Biochemist: How does an antibody grip a surface where exposed hydrophobic side chains lie among both acids and lysines? That is the problem posed by this site on the ArnR1-like winged helix-turn-helix domain-containing protein of Methanobrevibacter arboriphilus.

The target sequence is: MDIKKDFHNEISFIKAGKYRSLIISDINDKFKTPTEISKSLKIPMRETSRALKELKDHDILEVLDETVKKGRLYKLTPKGFEILKILKNNKYF

The starting antibody Fv is: VH: EVQLLESGGGLVRPGGSLRLSCAASEFTLSKYYMVWVRQAPGKGLEWVSAIYNDDGIIYYADSVKSRFTISRDNSKNTLYLQMNSLRAEDTAVYYCARASKKTTDIFDLWGRGTLVTVSS VL: QSVLTQPPSVSAAPGQKVAVSCSGSSSNNGRLIVSWYQQLPGTAPKLLIYDSTKRPSGIPDRFSGSKSGTSATLGITGLQTGDEADYYCGTWELSSFSYVFGGGTRLTVL

Predicted starting complex, target first:
């Protein structure tokens, strides 16, 4: 079993944003582009991009290739993956 | 120079224990995702375990789960792998490696490896 | 857990080119993103290609990577005897955050 933290500050951050929890849940165990997330969740691209940047800045997501200008692939970091598990386990969805 | 150096390998009987060390030079080990990778004689690479930077999130391959424990000592800038209940199939060269800060998906620095032989 | 399949061996003469394939089942939304590692005889692996197509600093441009769907390819041109090594692809299995290597490909330069 992995050692885990409760991540209470990160969970508060995610809950404070309108789309943050939805986005991390939509990405899940996949690589996704902002367009794919926007279409899947029916969230405008502007809001999708802003939330992705905020999640990345908090080390919840990472980009596979920082040099790509359009169609960047995002994935959960290990921290993001553990937070998603906590949110699912505590039925915050 | 920036490097990783493993130690602590040797010959051990089945059911025995060993602790491997991986000393990091000229970078702060706790700021990186660190992994153990092993290679049985004549075989390919197998990922064993990882510890994520300051968050301390830990993952294990199913083949070693509950028997192996990854840890680090930040004051010594050293990564460890405690190996218990060793089996013949654990015989391998064990490498430590560092994940790039740009993405956790790549191992950009590797040690030279240390040999563990599990034999009766 | 995902399996990455590589041919066990490839060979070509000095100056020629080869391709090493890496294919896998996709749990990552139909995408395979790999790193490639070179292991010279008796040495530790070295990162050769990341994000399927990118070269780290210090890797010559005769090493290249490409991808298509659930497959990735390492290309080596202008083969040199010093390229004789084992080559591994690797990727994260994101459903469990475990890392998977391909079985490796032995390159012989004849």
């Amino acid at each position: 079993m992995d050692i885990k933290k409760d991540f209470h500050n990160e969970i508060s951050f995610i809950k404070a944003g309108k789309y943050r929890s939805l986005i991390i849940s939509d990405i899940n165990d996949k690589f996704k582009t902002p367009t794919e997330i926007s279409k899947s969740l029916k969230i405008p691209m502007r809001e999708t991009s802003r939330a992705l940047k905020e999640l990345k800045d908090h080390d919840i997501l990472e980009v596979l290739d920082e040099t790509v200008k359009k169609g960047r692939l995002y994935k959960l970091t290990p921290k993001g993956f553990e937070i998603l598990k906590i949110l699912k386990n505590n039925k915050y969805f | 120079e920036v490097q990783l150096l493993e130690s602590g390998g040797g010959l051990v009987r089945p059911g025995g224990s060993l602790r491997l060390s991986c000393a990091a030079s000229e970078f702060t080990l706790s700021k990186y995702y660190m992994v153990w990778v092993r290679q049985a004689p004549g075989k390919g690479l197998e990922w064993v375990s990882a510890i994520y930077n300051d968050d301390g999130i830990i993952y294990y391959a199913d083949s070693v789960k509950s028997r192996f424990t990854i840890s680090r000592d930040n004051s010594k800038n050293t990564l460890y792998l405690q190996m218990n209940s060793l089996r013949a199939e654990d015989t391998a060269v064990y490498y430590c490696a560092r994940a790039s800060k740009k993405t956790t998906d790549i191992f950009d620095l590797w040690g030279r490896g240390t040999l563990v032989t599990v034999s009766s | 857990q995902s399996v990455l399949t590589q041919p066990p061996s490839v060979s070509a003469a000095p100056g020629q080119k080869v391709a090493v394939s890496c294919s896998g089942s996709s749990s990552n939304n139909g995408r395979l993103i790999v790193s490639w590692y070179q292991q010279l005889p008796g040495t530790a692996p070295k990162l050769l290609i990341y994000d399927s197509t990118k070269r780290p600093s210090g890797i010559p441009d005769r090493f290249s990577g490409s991808k298509s769907g659930t497959s990735a390819t390492l290309g080596i041109t202008g083969l040199q005897t010093g390229d004789e090594a084992d080559y591994y692809c690797g990727t994260w299995e994101l459903s469990s955050f475990s890392y998977v290597f391909g079985g490796g490909t032995r390159l012989t330069v004849l």

Structural biologist: It has to cover the oily patches without stranding charges or bringing like ones together. All structures and effects here are computed by a prediction model, not measured. Numbering is sequential along each chain, and each mutant is compared with the parent sequence, the best design so far.

Biochemist: What do heavy-chain I57V and light-chain N28F do?

Structural biologist: Together they are predicted to weaken binding greatly. In the parent sequence, heavy-chain Ile57 in CDR-H2 rests against the target's helical Pro78, Lys79 and Glu82, while light-chain Asn28 in CDR-L1 meets target Phe31. The mutant cannot be placed reliably, so neither the shorter valine nor the bulkier phenylalanine can be singled out.

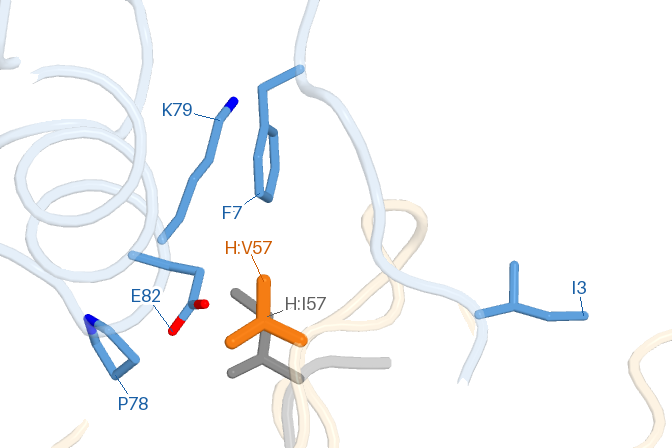
Heavy-chain I57V near target Pro78, Lys79 and Glu82, with the old side chain gray, the new one orange and target residues blue. Here and below, any dashes link polar atoms that lie close in one sampled model; the text follows the consensus of the predictions, so the two can differ.

Biochemist: And heavy-chain Y52V with light-chain I33F?

Structural biologist: Predicted affinity decreases sharply. Heavy-chain Tyr52 normally lies against target Pro78, and light-chain Ile33 against target Phe31 and Leu64. One mutation removes a ring and the other adds one, possibly spoiling both fits, but no dependable complex emerges.

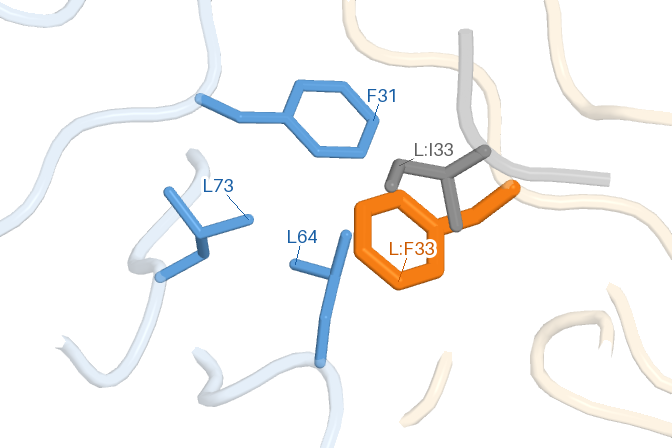
Light-chain I33F beside target Phe31, Leu64 and Leu73.

Biochemist: What about heavy-chain Y52F and K102N?

Structural biologist: A large predicted loss, with the binding mode uncertain. Heavy-chain residue 52 keeps its ring but loses its hydroxyl, while heavy-chain Lys102 in CDR-H3, which only grazes target Val63, loses its charge. The original contacts don't explain so large an effect.

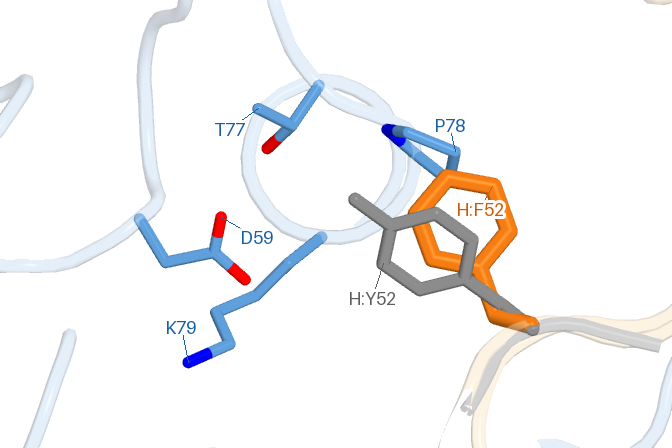
Heavy-chain Y52F, laid onto the earlier pose, near target Asp59 and Pro78.

Biochemist: How does heavy-chain D105Q fare?

Structural biologist: It is predicted to be tolerated. This CDR-H3 aspartate just brushes target Leu64, and the glutamine finds no lasting partner, suggesting that the position contributes little.

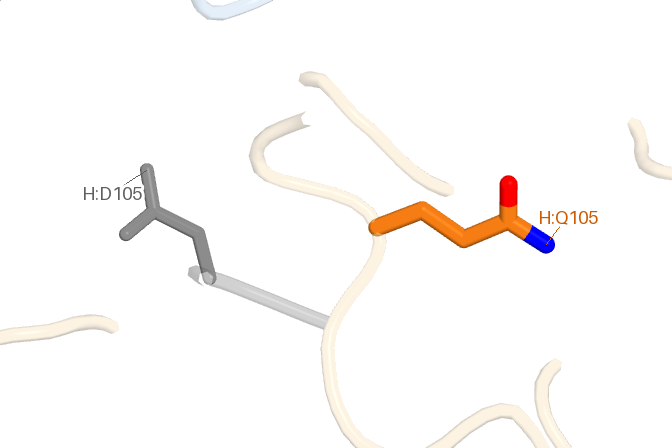
Heavy-chain D105Q, with the old binder laid onto the new pose and no target residue close enough to draw.

Biochemist: Suppose the light chain takes R31Y and I33Y.

Structural biologist: That is predicted to be severely damaging. Light-chain Arg31 forms a salt bridge with target Glu36, hydrogen-bonds to the target's Phe31 backbone and leans on its Leu73. Tyrosine cannot replace that charge, and a ring at light-chain 33 may crowd the neighboring patch. Both explanations are inferences, since the mutant has no trustworthy placement.

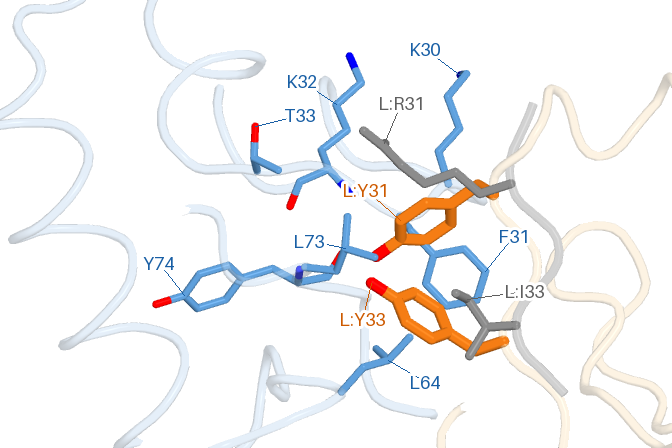
Light-chain R31Y and I33Y, laid onto the earlier pose, near target Phe31, Leu64 and Leu73.

Biochemist: What happens with heavy-chain N53K and D55V?

Structural biologist: They are predicted to strengthen binding, and both enter the parent sequence. Heavy-chain Asp55 pairs with target Lys5 and Lys79 but sits near the like-charged target Asp59. Valine gives up those bridges and just reaches target Ile3. Heavy-chain Lys53, replacing an unengaged asparagine, bridges to target Asp59, which heavy-chain Tyr52 now also contacts. A more positive CDR-H2 plausibly suits that acid, though the credit cannot be divided.

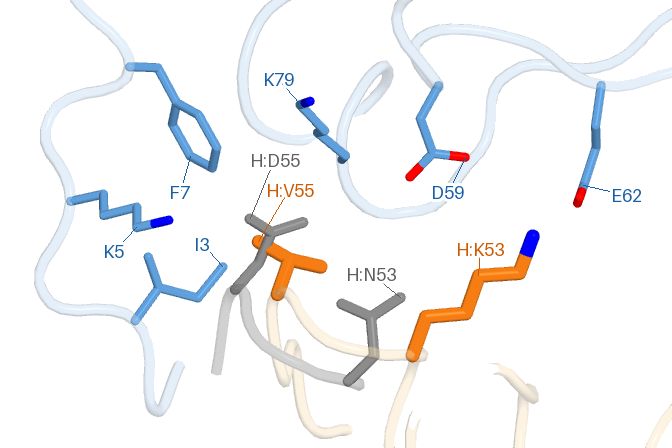
Heavy-chain N53K and D55V near target Ile3, Lys5, Asp59 and Lys79.

Biochemist: And light-chain R31D with I33L?

Structural biologist: The pair is predicted to diminish binding greatly, and the model cannot settle on a complex. Aspartate would put negative charge where light-chain Arg31 pairs with target Glu36, while leucine moves the branch point of the side chain meeting target Phe31 and Leu64. Either could contribute.

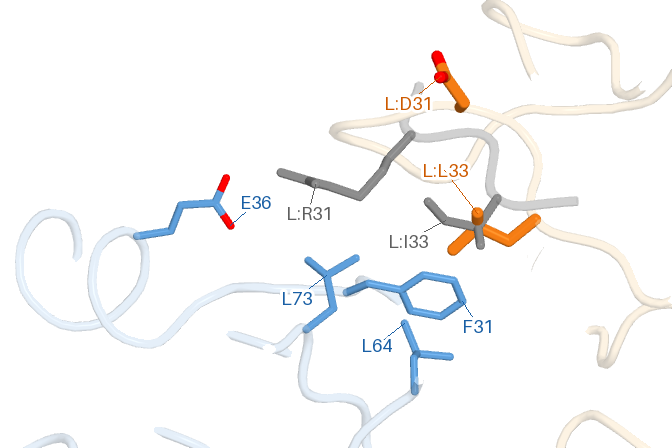
Light-chain R31D and I33L near target Phe31, Glu36, Leu64 and Leu73.

Biochemist: What comes of heavy-chain K53V and light-chain N28K?

Structural biologist: Predicted affinity decreases steeply. Heavy-chain Val53 cannot keep the bridge to target Asp59, and light-chain Lys28 lies against target Lys30, where the asparagine met target Phe31. The antibody shifts, taking heavy-chain Ile57 off target Pro78. Contacts gained elsewhere apparently fail to compensate.

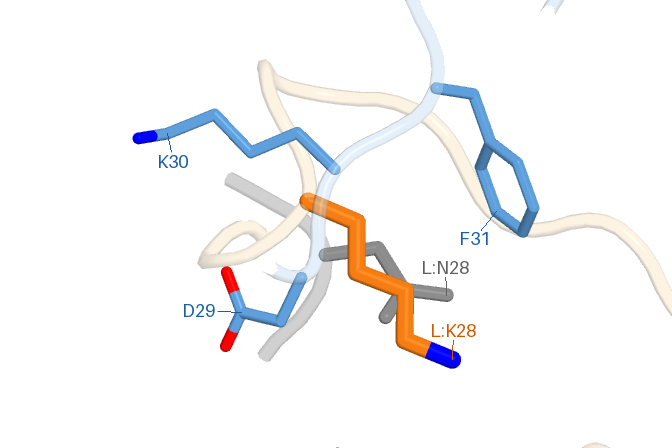
Light-chain N28K beside target Asp29, Lys30 and Phe31.

Biochemist: How about heavy-chain D54E with light-chain F97Y?

Structural biologist: A predicted gain, and both are carried forward. Neither acid at heavy-chain 54 engages the target steadily. In CDR-L3, light-chain Tyr97 keeps the ring's contacts with target Thr77, Pro78 and Phe81, adding hydrogen bonds to the target's Lys75 and Leu76 backbone. A hydroxyl seems well suited to this boundary between hydrophobic helix and polar strand edge, although this mutant doesn't isolate it.

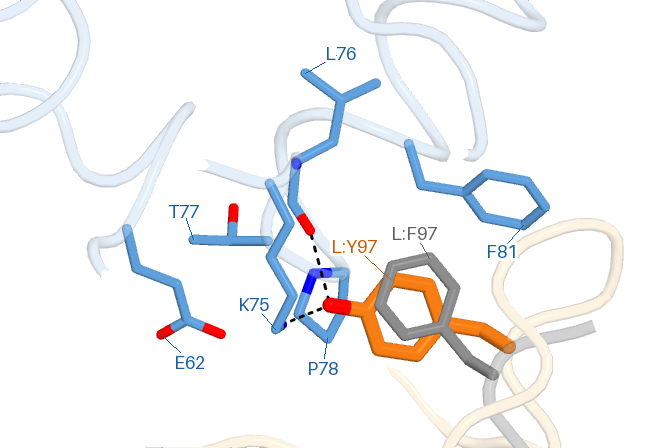
Light-chain F97Y among target Lys75, Leu76, Thr77, Pro78 and Phe81.

Biochemist: What do heavy-chain T103S and D105Q do together?

Structural biologist: Predicted affinity is about unchanged. Heavy-chain Thr103 touches target Asp65, whereas both new side chains merely skim the area around target Leu64. Heavy-chain Thr104 gains a hydrogen bond to target Lys75 as heavy-chain Lys102 loses a backbone bond to target Glu66, perhaps an even trade. The parent sequence stays.

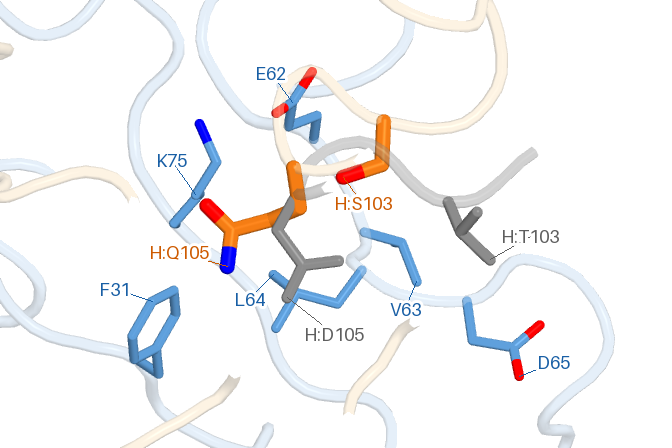
Heavy-chain T103S and D105Q near target Glu62, Leu64, Asp65 and Lys75.

Biochemist: And light-chain K54N?

Structural biologist: It is predicted to be tolerated, without improving on the parent sequence. The CDR-L2 salt bridge to target Asp65 becomes a hydrogen bond, so a neutral donor appears sufficient there.

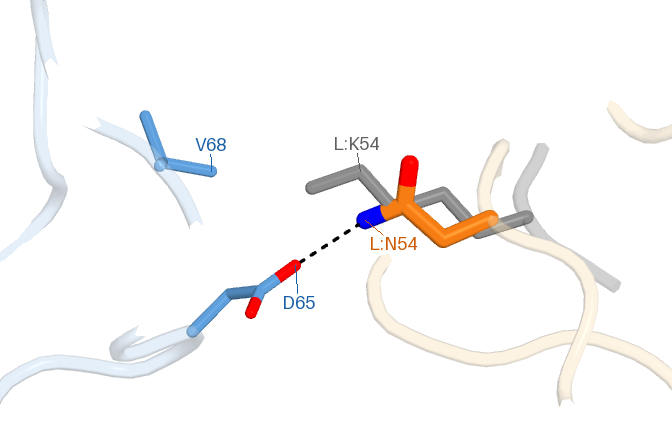
Light-chain K54N near target Asp65 and Val68.

Biochemist: What about heavy-chain Y52I and light-chain N29V?

Structural biologist: They are predicted to weaken binding drastically, leaving the docking unresolved. Heavy-chain Tyr52 by now hydrogen-bonds to target Asp59 and covers target Thr77 and Pro78; isoleucine has neither hydroxyl nor ring. Light-chain Asn29, against target Lys30, also loses its polarity. All three replacements of that tyrosine accompany large predicted losses, but always alongside another mutation.

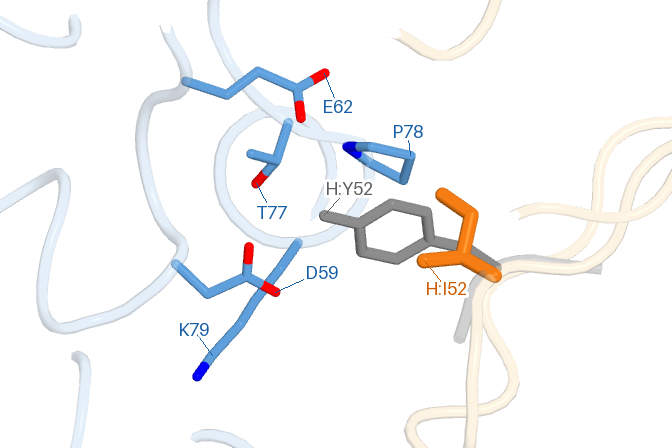
Heavy-chain Y52I, laid onto the earlier pose, near target Asp59, Thr77 and Pro78.

Biochemist: How do heavy-chain Y59D and light-chain I33L fare?

Structural biologist: Predicted affinity decreases. Heavy-chain Tyr59 covers target Pro78 and Phe81 and hydrogen-bonds to target Glu82, none of which the short aspartate maintains. Light-chain Leu33 keeps target Phe31 but loses Leu64. Since a complex is still modelled with this leucine, R31D may be the larger problem in the earlier light-chain pair, though the backgrounds differ.

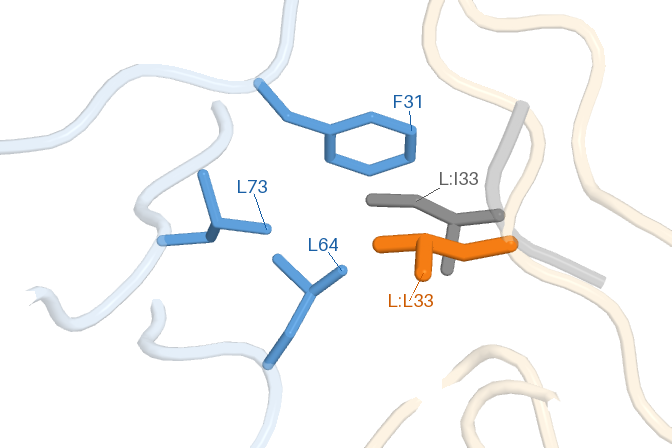
Light-chain I33L beside target Phe31, Leu64 and Leu73.

Biochemist: And heavy-chain I57L with light-chain K54R?

Structural biologist: They are predicted to diminish binding. Heavy-chain Leu57 retains the target's Phe7, Pro78, Lys79 and Glu82 but loses its Ile3, while light-chain Arg54 preserves the bridge to target Asp65. Isoleucine's shape may fit better, but these small differences don't settle the cause.

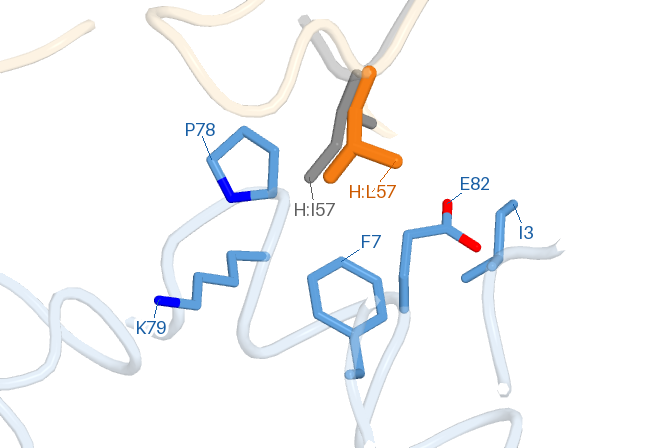
Heavy-chain I57L near target Ile3, Phe7, Pro78, Lys79 and Glu82.

Biochemist: What does light-chain Y97F do alone?

Structural biologist: The reversion is predicted to be damaging. The ring still meets target Thr77, Pro78 and Phe81, but the hydrogen bonds to target Lys75 and Leu76 disappear. Heavy-chain Ile57 and Tyr59 also lose target Phe7 and Phe81, respectively. This isolates the hydroxyl's contribution and suggests that it helps seat both chains.

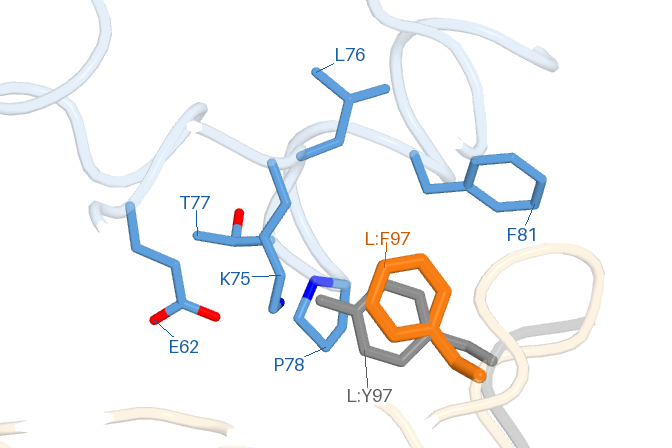
Light-chain Y97F among target Lys75, Leu76, Thr77, Pro78 and Phe81.

Biochemist: What about light-chain W92L?

Structural biologist: It is predicted to boost binding and joins the parent sequence. The CDR-L3 tryptophan has no persistent target contact, whereas leucine nestles against target Lys75. Heavy-chain Thr104 gains hydrogen bonds to target Glu62 and Lys75, and the heavy-chain Lys53 bridge to target Asp59, which had lapsed, returns. Some contacts go, including the heavy-chain Lys102 backbone bond. The smaller side chain may let the loops settle more favorably.

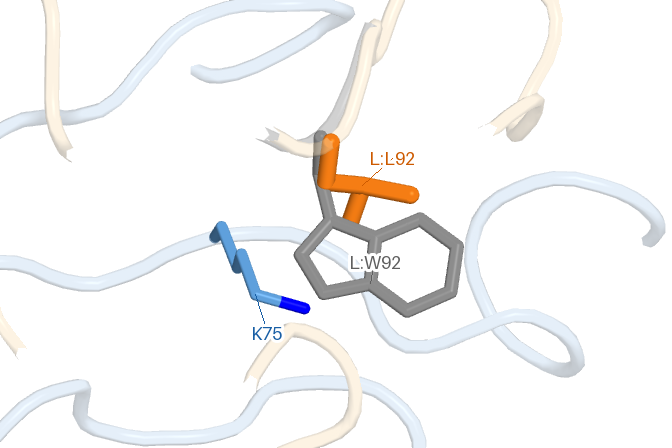
Light-chain W92L beside target Lys75.

Biochemist: Which design comes out best overall?

Structural biologist: That one, with heavy-chain N53K, D54E and D55V and light-chain W92L and F97Y. Its interface is confidently modelled, and its predicted gain over the start is large.

Its sequence is: VH: EVQLLESGGGLVRPGGSLRLSCAASEFTLSKYYMVWVRQAPGKGLEWVSAIYKEVGIIYYADSVKSRFTISRDNSKNTLYLQMNSLRAEDTAVYYCARASKKTTDIFDLWGRGTLVTVSS VL: QSVLTQPPSVSAAPGQKVAVSCSGSSSNNGRLIVSWYQQLPGTAPKLLIYDSTKRPSGIPDRFSGSKSGTSATLGITGLQTGDEADYYCGTLELSSYSYVFGGGTRLTVL

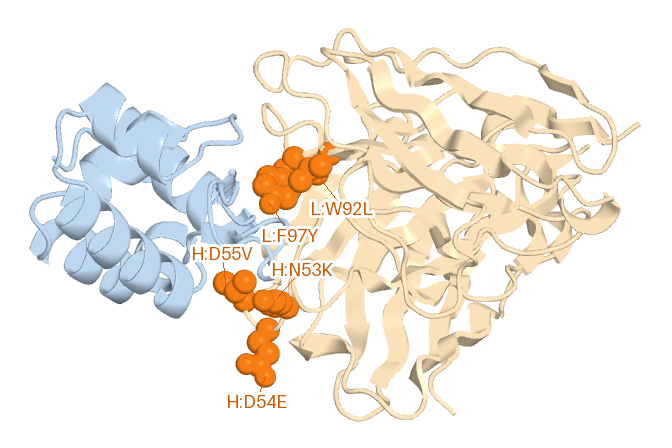
The whole final complex, with the target pale blue, the binder pale orange and side chains differing from the start as orange spheres.

Biochemist: So what does this target want from a binder?

Structural biologist: The predictions favor hydrophobic cover edged with hydrogen bonds. Around target Pro78, that means tyrosines at heavy-chain 52 and 59 and light-chain 97, bonding to target Asp59, Glu82 and the Lys75–Leu76 strand, respectively, plus isoleucine at heavy-chain 57. Around target Phe31, they favor light-chain Ile33 and Arg31, the latter reaching target Glu36, with light-chain Leu94 alongside.

Near target Asp59, they favor lysine at heavy-chain 53 together with valine at 55. Target Lys75 suits leucine at light-chain 92 and a bond from heavy-chain Thr104, which also engages target Glu62. Heavy-chain 103 and 105 and light-chain 54 accept the neutral polar replacements tried.

The predictions argue against removing those tyrosine hydroxyls, adding rings at light-chain 33, or placing acids at light-chain 31 or heavy-chain 59. Most of these warnings rest on paired mutations; the best-isolated preferences are light-chain Tyr97 over phenylalanine and Leu92 over tryptophan.